User: The target is short-chain enoyl-CoA hydratase: MHFQTIKVDIKEGLGIITLNRPEVLNALNNQVFQELAEAATSLGAREEVRVVLITGGPKVFAAGADIKQMVETGAVEMAMADKPSHRALAIIENLPKPVIAVMAGYALGGGLELALAADIRIAADNAQLGLPEIKLGIIPGAGGTQRLPRLIGAGLAKELIFTGDFLSAEEAWRIGLVNKVVPLEELFTEAEKLAKRIAERGAIALRMAKAAINEGLRMDLEAGLRYEHQCFSLLFATEDQKEGMRAFVEKRKPQFRGR

The starting design is an 83-residue minibinder: MSEEEIEELIEIGERLIEVMEEYKESGGDEELAEEIKELYKEFEELLEKYLNSGIKHDRVDDIMSFIMIVYVDDVMDKILEEE

Backbone model:
Amino acid sequence: MHFQTIKVDIKEGLGIITLNRPEVLNALNNQVFQELAEAATSLGAREEVRVVLITGGPKVFAAGADIKQMVETGAVEMAMADKPSHRALAIIENLPKPVIAVMAGYALGGGLELALAADIRIAADNAQLGLPEIKLGIIPGAGGTQRLPRLIGAGLAKELIFTGDFLSAEEAWRIGLVNKVVPLEELFTEAEKLAKRIAERGAIALRMAKAAINEGLRMDLEAGLRYEHQCFSLLFATEDQKEGMRAFVEKRKPQFRGR
Amino acid sequence: MSEEEIEELIEIGERLIEVMEEYKESGGDEELAEEIKELYKEFEELLEKYLNSGIKHDRVDDIMSFIMIVYVDDVMDKILEEE
Repeated sequence: MHFQTIKVDIKEGLGIITLNRPEVLNALNNQVFQELAEAATSLGAREEVRVVLITGGPKVFAAGADIKQMVETGAVEMAMADKPSHRALAIIENLPKPVIAVMAGYALGGGLELALAADIRIAADNAQLGLPEIKLGIIPGAGGTQRLPRLIGAGLAKELIFTGDFLSAEEAWRIGLVNKVVPLEELFTEAEKLAKRIAERGAIALRMAKAAINEGLRMDLEAGLRYEHQCFSLLFATEDQKEGMRAFVEKRKPQFRGR
Repeated sequence: MSEEEIEELIEIGERLIEVMEEYKESGGDEELAEEIKELYKEFEELLEKYLNSGIKHDRVDDIMSFIMIVYVDDVMDKILEEE
């Protein structure tokens, strides 16, 4: 694959997408979202890729999204516009593999919305996170009003969205927006360490766990528990389930094959 | 990061917003494009230092929000593509 706005690397079971518009602090435009969708889809289909990482590199994650001459755009025209951001974020959210957002510096606006579509968020200690769209008289348009409150609760989400204020990495960790904060110089080492630990697990079990959680959160609890049970039960048809339980009984390390 | 460096960052950021707006209104004046490239390079360098300083300054955050949300795709992409 050849991309203009991102780089894609595959190494040691990890698919790594790096946002590559550093001259504009990785601002997200439609082409970035189109390429993210293509890259995520491709990495999701590759058997050698067990976990996907999305990062902007060591200086910035993504410092906003394309506002695109919105000043003159009417409501009907906006409603009818193609939405590559929505497609890309849905693909990432529903990818049948874990996705980790790895954030240094700014993760703002569409950048934070991209990070919210990932399963896990790791931040450098210099990270600043926010949804400042209200300062322009608009709202987050790529899922921030939906994914953020489902993660950190409505009260904190409303405060962030109503003020447009930025959170430090430590503040973001305290409220549950990010899973982990690490020193900037250790960011990629720590993210890859977590990703490799996840990649050691059975691929089908990871896929089912992600599906059970994500789909369960779209249902009432009782329906979600029934869905979980179906996901759980399907794993008993896999070779990995047999290997995992035999290895435990035999006190050895399991060798999962994704079957 | 010193108070003077923060004041410089704010000053450069405010000038950058001003010149980017003039650039858009002019339909792409090349003298303004050159000024924007110089200011943006200085802005980015000080912004990186600010980001790593742990200092929180409301005016810097507003300038950052405004530049990145309003102007980067319309202005910086056009300037950089013409190079």

How does it sit?

Expert: The binder's second helix lies across target Leu25, Lys59 and Tyr106, and the following loop reaches target Phe166. Its third helix covers target Val24, Pro132 and Leu136, forming salt bridges to Arg21 and Lys135. All structures and binding changes here come from computation, not measurement.

User: What does the first round, Gly54His, do?

Expert: Predicted affinity rises. Glycine makes no lasting contact from the binder's loop, whereas histidine rests against target Asp125 and Asn126 and hydrogen-bonds to the Asp125 backbone, plausibly suiting this polar patch. It is kept.

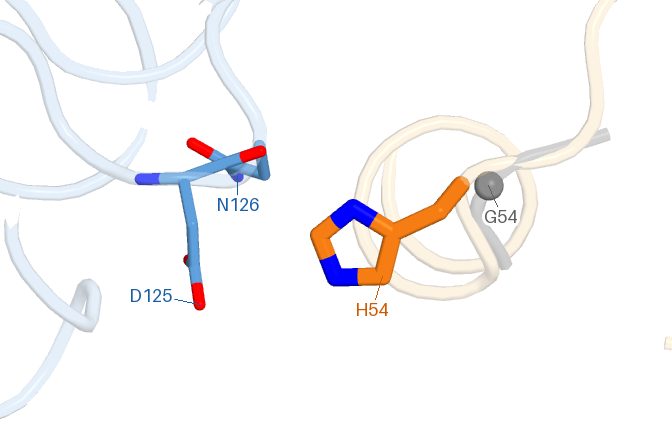
Gly54His beside target Asp125 and Asn126, with the old residue gray, the new orange and the target's residues blue. Here and below, any dashes link polar atoms that lie close in one sampled model; the text goes by what most predictions agree on, which may be fewer bonds.

User: And Ser65Thr + Asp73Glu?

Expert: They bring a predicted gain, and both carry forward. Threonine trades serine's hydrogen bond to target Lys135 for packing there, still touching Pro132. Glutamate gives up the salt bridge to target Arg21 and meets Asn29. Neither replacement can be credited separately.

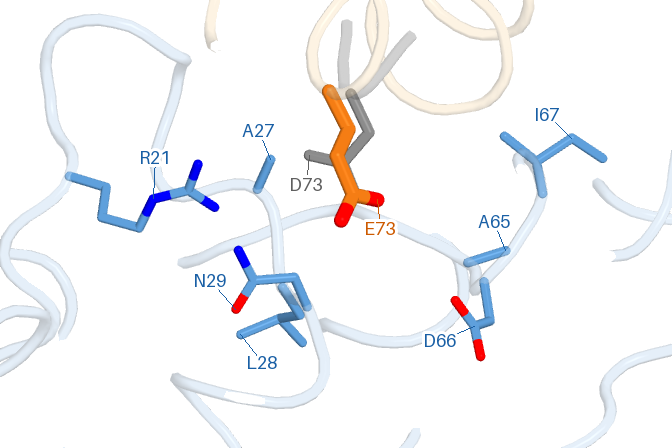
Asp73Glu near target Arg21, Asn29 and Asp66.

User: What about Tyr50Trp + Asn52Tyr?

Expert: Predicted affinity is lower, so both are dropped. Tryptophan hydrogen-bonds to target Tyr106, which the old tyrosine only grazed. However, binder position 52 exchanges its hydrogen bond to target Asn126 for contact with Leu184, and binder His54 loses its packing, perhaps outweighing the additions.

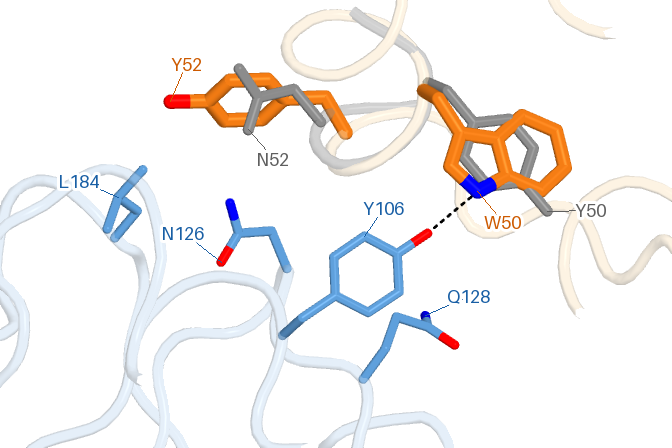
Tyr50Trp + Asn52Tyr among target Tyr106, Asn126, Gln128 and Leu184.

User: Leu51Tyr?

Expert: The predicted loss is large, and leucine stays. It nestles against target Gly105, Tyr106 and Gln128. Tyrosine may be too bulky there, but its placement is too uncertain to say.

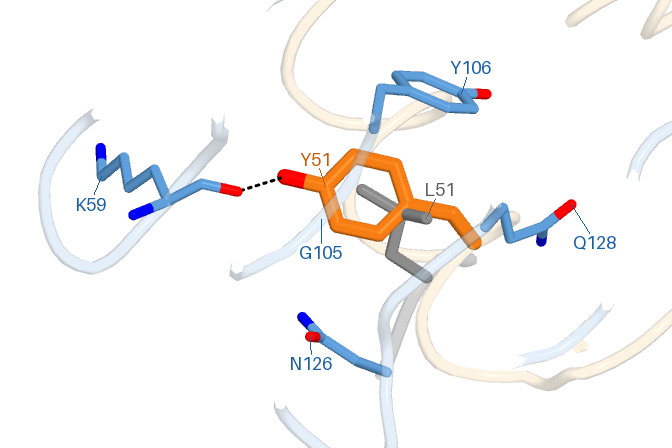
Leu51Tyr near target Gly105, Tyr106 and Gln128.

User: How does Leu47Tyr + Asp62Glu fare?

Expert: Predicted affinity falls sharply, and the pair is discarded. Tyrosine keeps leucine's contact with target Tyr106 and adds Leu25, but the longer glutamate loses aspartate's salt bridge to target Lys135. That bridge is a plausible, unisolated cause.

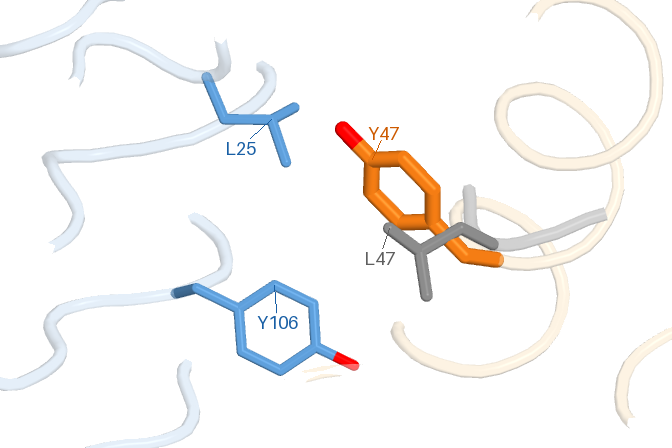
Leu47Tyr beside target Leu25 and Tyr106.

User: And Val72Ala?

Expert: It is expected to reduce affinity, so valine remains. Both residues touch target Val24, but alanine presumably buries less of that hydrophobic surface.

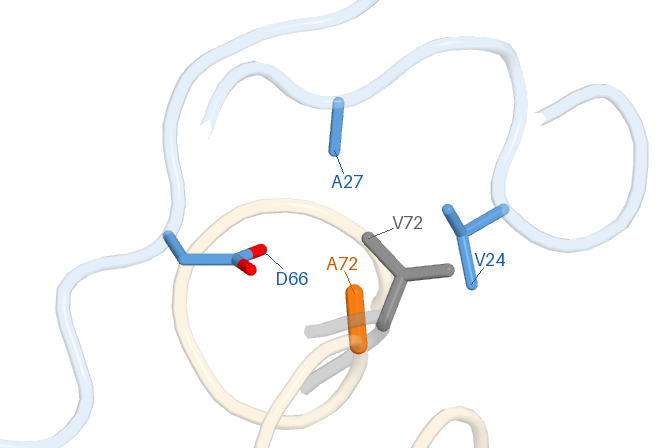
Val72Ala near target Val24, Ala27 and Asp66.

User: What happens with Asp77Gly?

Expert: Predicted affinity is higher, and glycine joins the best design so far. Aspartate's salt bridge to target Arg21 disappears, and glycine only brushes target Val24, but binder Glu73 takes over the arginine. One acidic partner may be enough.

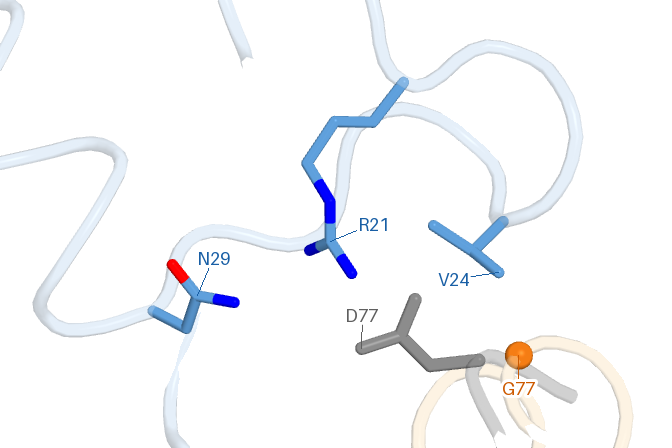
Asp77Gly near target Arg21, Val24 and Asn29.

User: Lys56Met + Glu73Asp?

Expert: The pair is expected to enhance affinity and is retained. Lysine bonded to the target's Phe166 backbone and Glu171; methionine instead spreads across target Gln128, Phe166, Leu167 and Ser168. Aspartate keeps the bridge to target Arg21 and touches Ala27, giving up Lys68 and Asn29. Methionine's broad packing may help, though the effects are entangled.

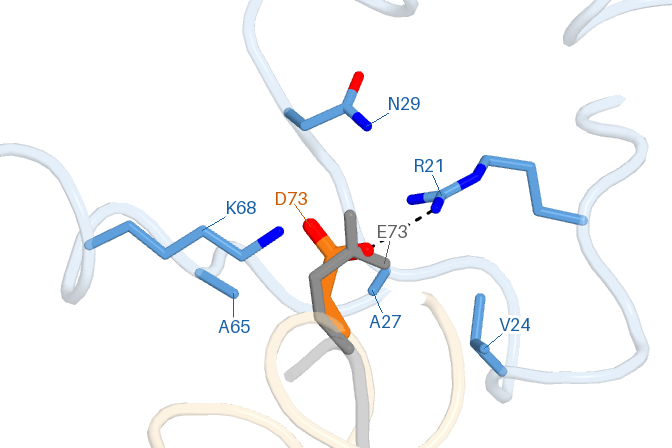
Glu73Asp among target Arg21, Ala27, Asn29 and Lys68.

User: What about Val70Asn?

Expert: Predicted affinity falls, so valine stays. It sits against target Ile67 and Leu136, which asparagine scarcely reaches, and binder Phe66 also loses Leu136. A polar amide seems ill suited to this greasy patch.

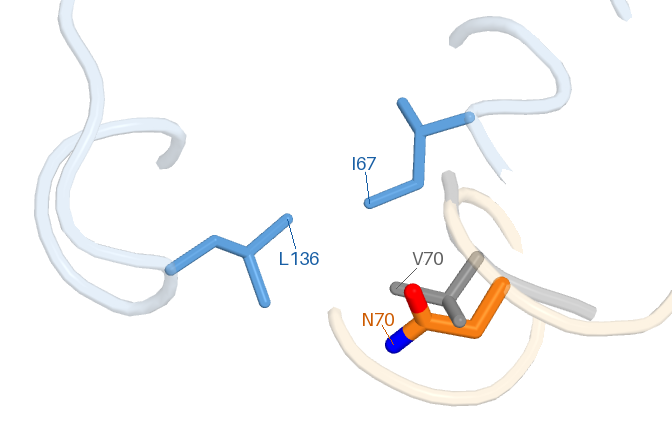
Val70Asn beside target Ile67 and Leu136.

User: And Leu51Lys?

Expert: Predicted affinity is far lower, and leucine is kept. Lysine still touches target Tyr106 and hydrogen-bonds to the Lys59 backbone, but abandons Gly105 and Gln128. Together with the tyrosine result, this suggests a site fitted to a compact nonpolar side chain.

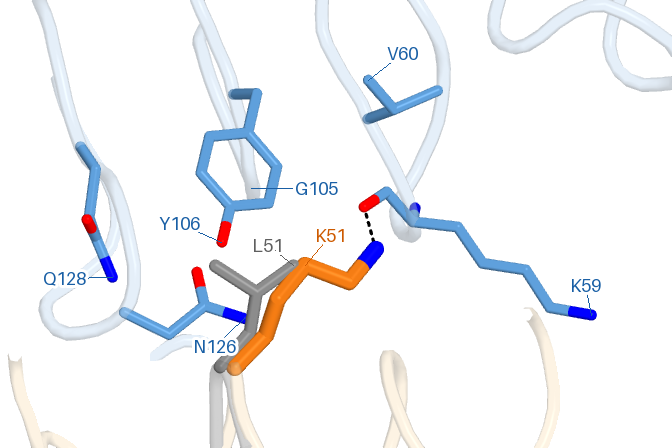
Leu51Lys among target Lys59, Gly105, Tyr106 and Gln128.

User: How about Met56Lys + Thr65Ser?

Expert: These reversions give a large predicted loss and are set aside. Lysine merely skims target Phe166, surrendering methionine's wide footprint. Serine regains its hydrogen bond to target Lys135 but loses threonine's packing there and on Pro132. Either could contribute.

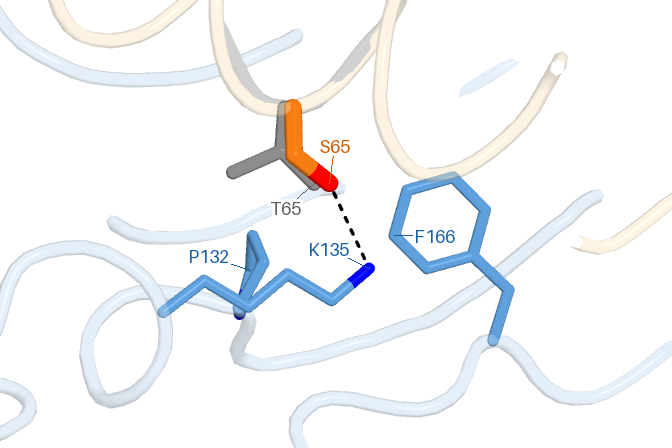
Thr65Ser near target Pro132, Lys135 and Phe166.

User: Phe66Lys + Val72Asp?

Expert: They are expected to reduce affinity, and neither is kept. Lysine loses phenylalanine's contact with target Leu136, while aspartate leaves target Val24 for a salt bridge with Lys68. The new bridge apparently cannot repay the lost hydrophobic packing.

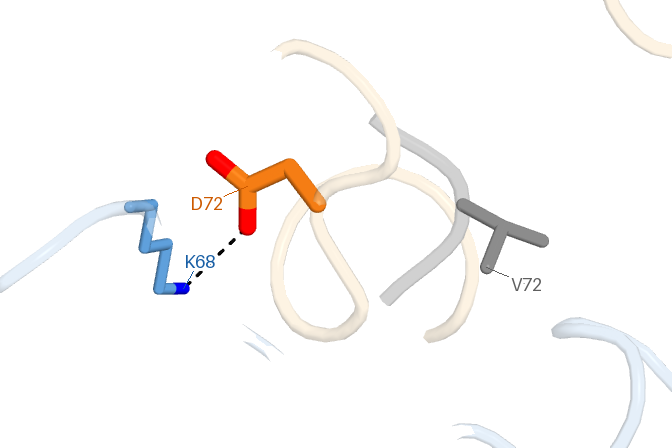
Val72Asp beside target Lys68, with the old binder laid onto the new pose.

User: What does Met56Val do?

Expert: Predicted affinity falls, so methionine remains. Valine hardly reaches target Gln128 and Ser168 and misses Phe166 and Leu167. It is also nonpolar, so methionine's length and flexibility probably matter.

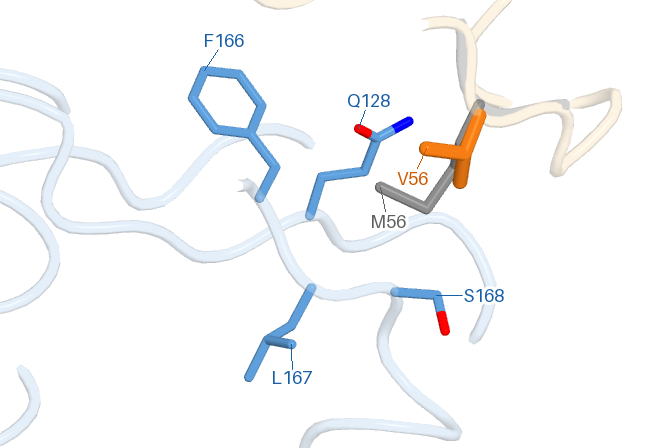
Met56Val near target Gln128, Phe166, Leu167 and Ser168.

User: And Glu44Leu + Leu47Phe?

Expert: Predicted affinity rises, and both enter the best design so far. Leu44 settles against target Leu25, which glutamate by now only grazed, and Phe47 spans target Leu25 and Tyr106, where leucine met just Tyr106. Binder Glu48 also pairs with target Lys59. Better cover of Leu25 may explain the joint result.

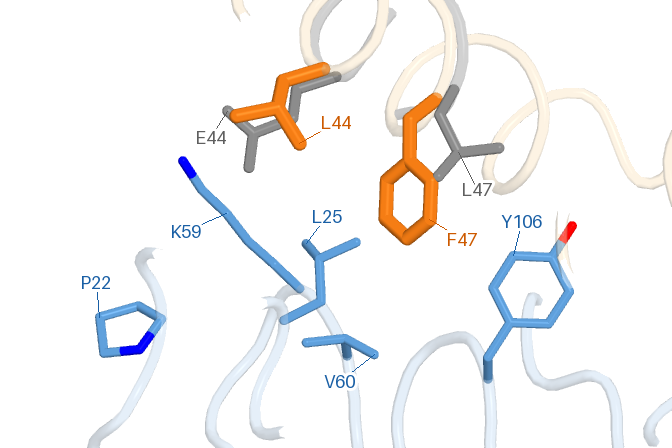
Glu44Leu + Leu47Phe around target Leu25, Lys59 and Tyr106.

User: Phe47Asp + Ile55Lys?

Expert: Predicted affinity is about unchanged, so the best design so far stands. Aspartate loses target Leu25 but hydrogen-bonds to Tyr106. Binder position 55 goes from faint contact with target Gln128 to a backbone hydrogen bond. These bonds may offset the lost packing.

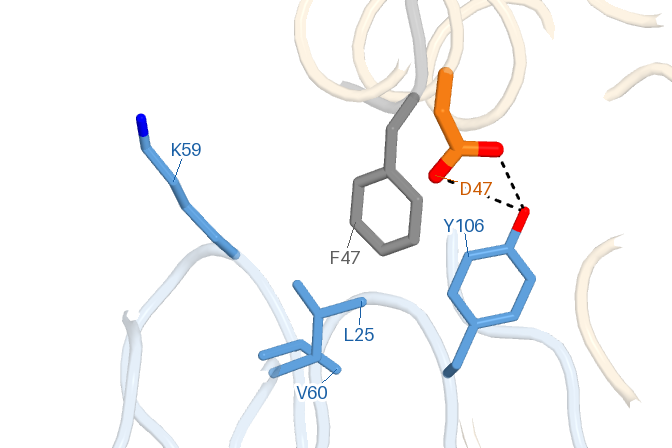
Phe47Asp near target Leu25 and Tyr106.

User: What about Phe43Ile + Asp61Arg?

Expert: Predicted affinity falls steeply, and both are dropped. Neither residue at binder position 43 holds a target contact. Arginine keeps aspartate's contact with target Phe166 and bridges to Asp165, but brings positive charge near target Lys135, while binder Phe66 and Val70 lose target Leu136. Repulsion could be responsible, as could altered packing within the binder.

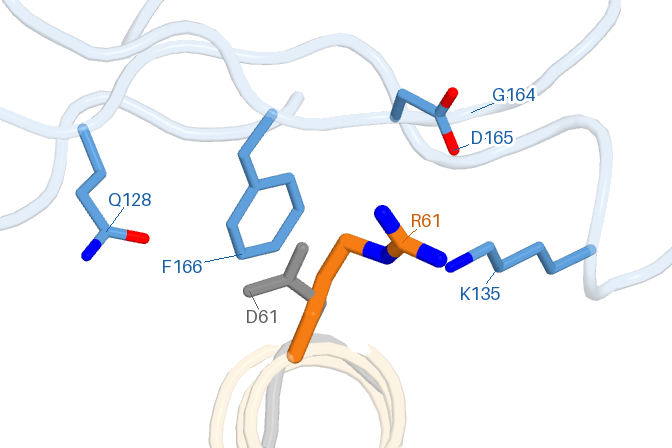
Asp61Arg among target Lys135, Asp165 and Phe166.

User: And Asp61Thr + Phe66Tyr?

Expert: The result is a large predicted loss, so neither stays. Threonine still touches target Phe166 and tyrosine still touches target Leu136, so the contacts leave this unexplained. Removing negative charge near target Lys135 or adding a hydroxyl beside Leu136 might be costly.

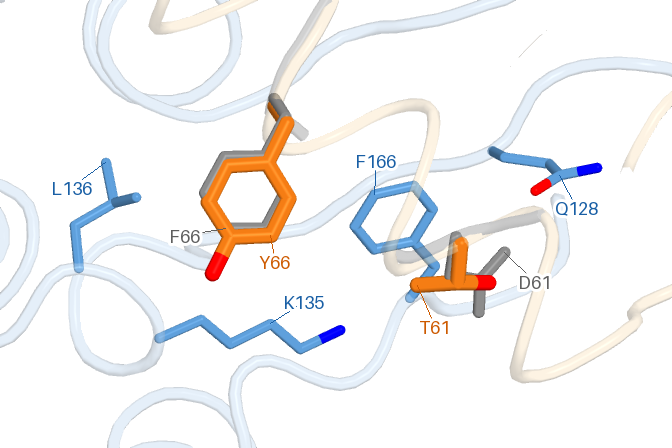
Asp61Thr + Phe66Tyr near target Lys135, Leu136 and Phe166.

User: Which design is best overall?

Expert: The one carrying Glu44Leu + Leu47Phe + Gly54His + Lys56Met + Ser65Thr + Asp77Gly. Its predicted affinity is far higher than the start's, and its interface is modelled with confidence.

Its sequence is: MSEEEIEELIEIGERLIEVMEEYKESGGDEELAEEIKELYKEFLELFEKYLNSHIMHDRVDDIMTFIMIVYVDDVMGKILEEE

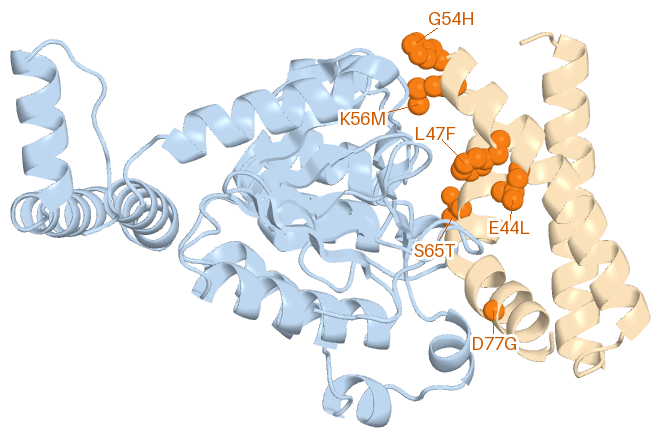
The final complex, with the target pale blue, the binder pale orange and side chains differing from the start as orange spheres.

User: What does this target want from a binder?

Expert: The predictions favor nonpolar side chains of the appropriate size: binder Leu51 against target Gly105, Tyr106 and Gln128, a long Met56 across target Phe166 and Leu167, Val70 on target Ile67 and Leu136, and Val72 on target Val24. At the polar edge, they favor binder His54 beside target Asp125 and Asn126, and one acid, at 73, for target Arg21, with glycine at 77.

Evidence from paired replacements is less direct. It supports binder Leu44 and Phe47 over target Leu25, although 47 can accept aspartate alongside Lys55. It also supports binder Thr65 on target Pro132, Phe66 on target Leu136, and aspartates at 61 and 62 near target Lys135.

The predictions disfavor bulk or charge at binder position 51, shorter side chains at 56 or 72, and polar residues against target Ile67 and Leu136. They also warn against trading established packing for a new hydrogen bond or salt bridge.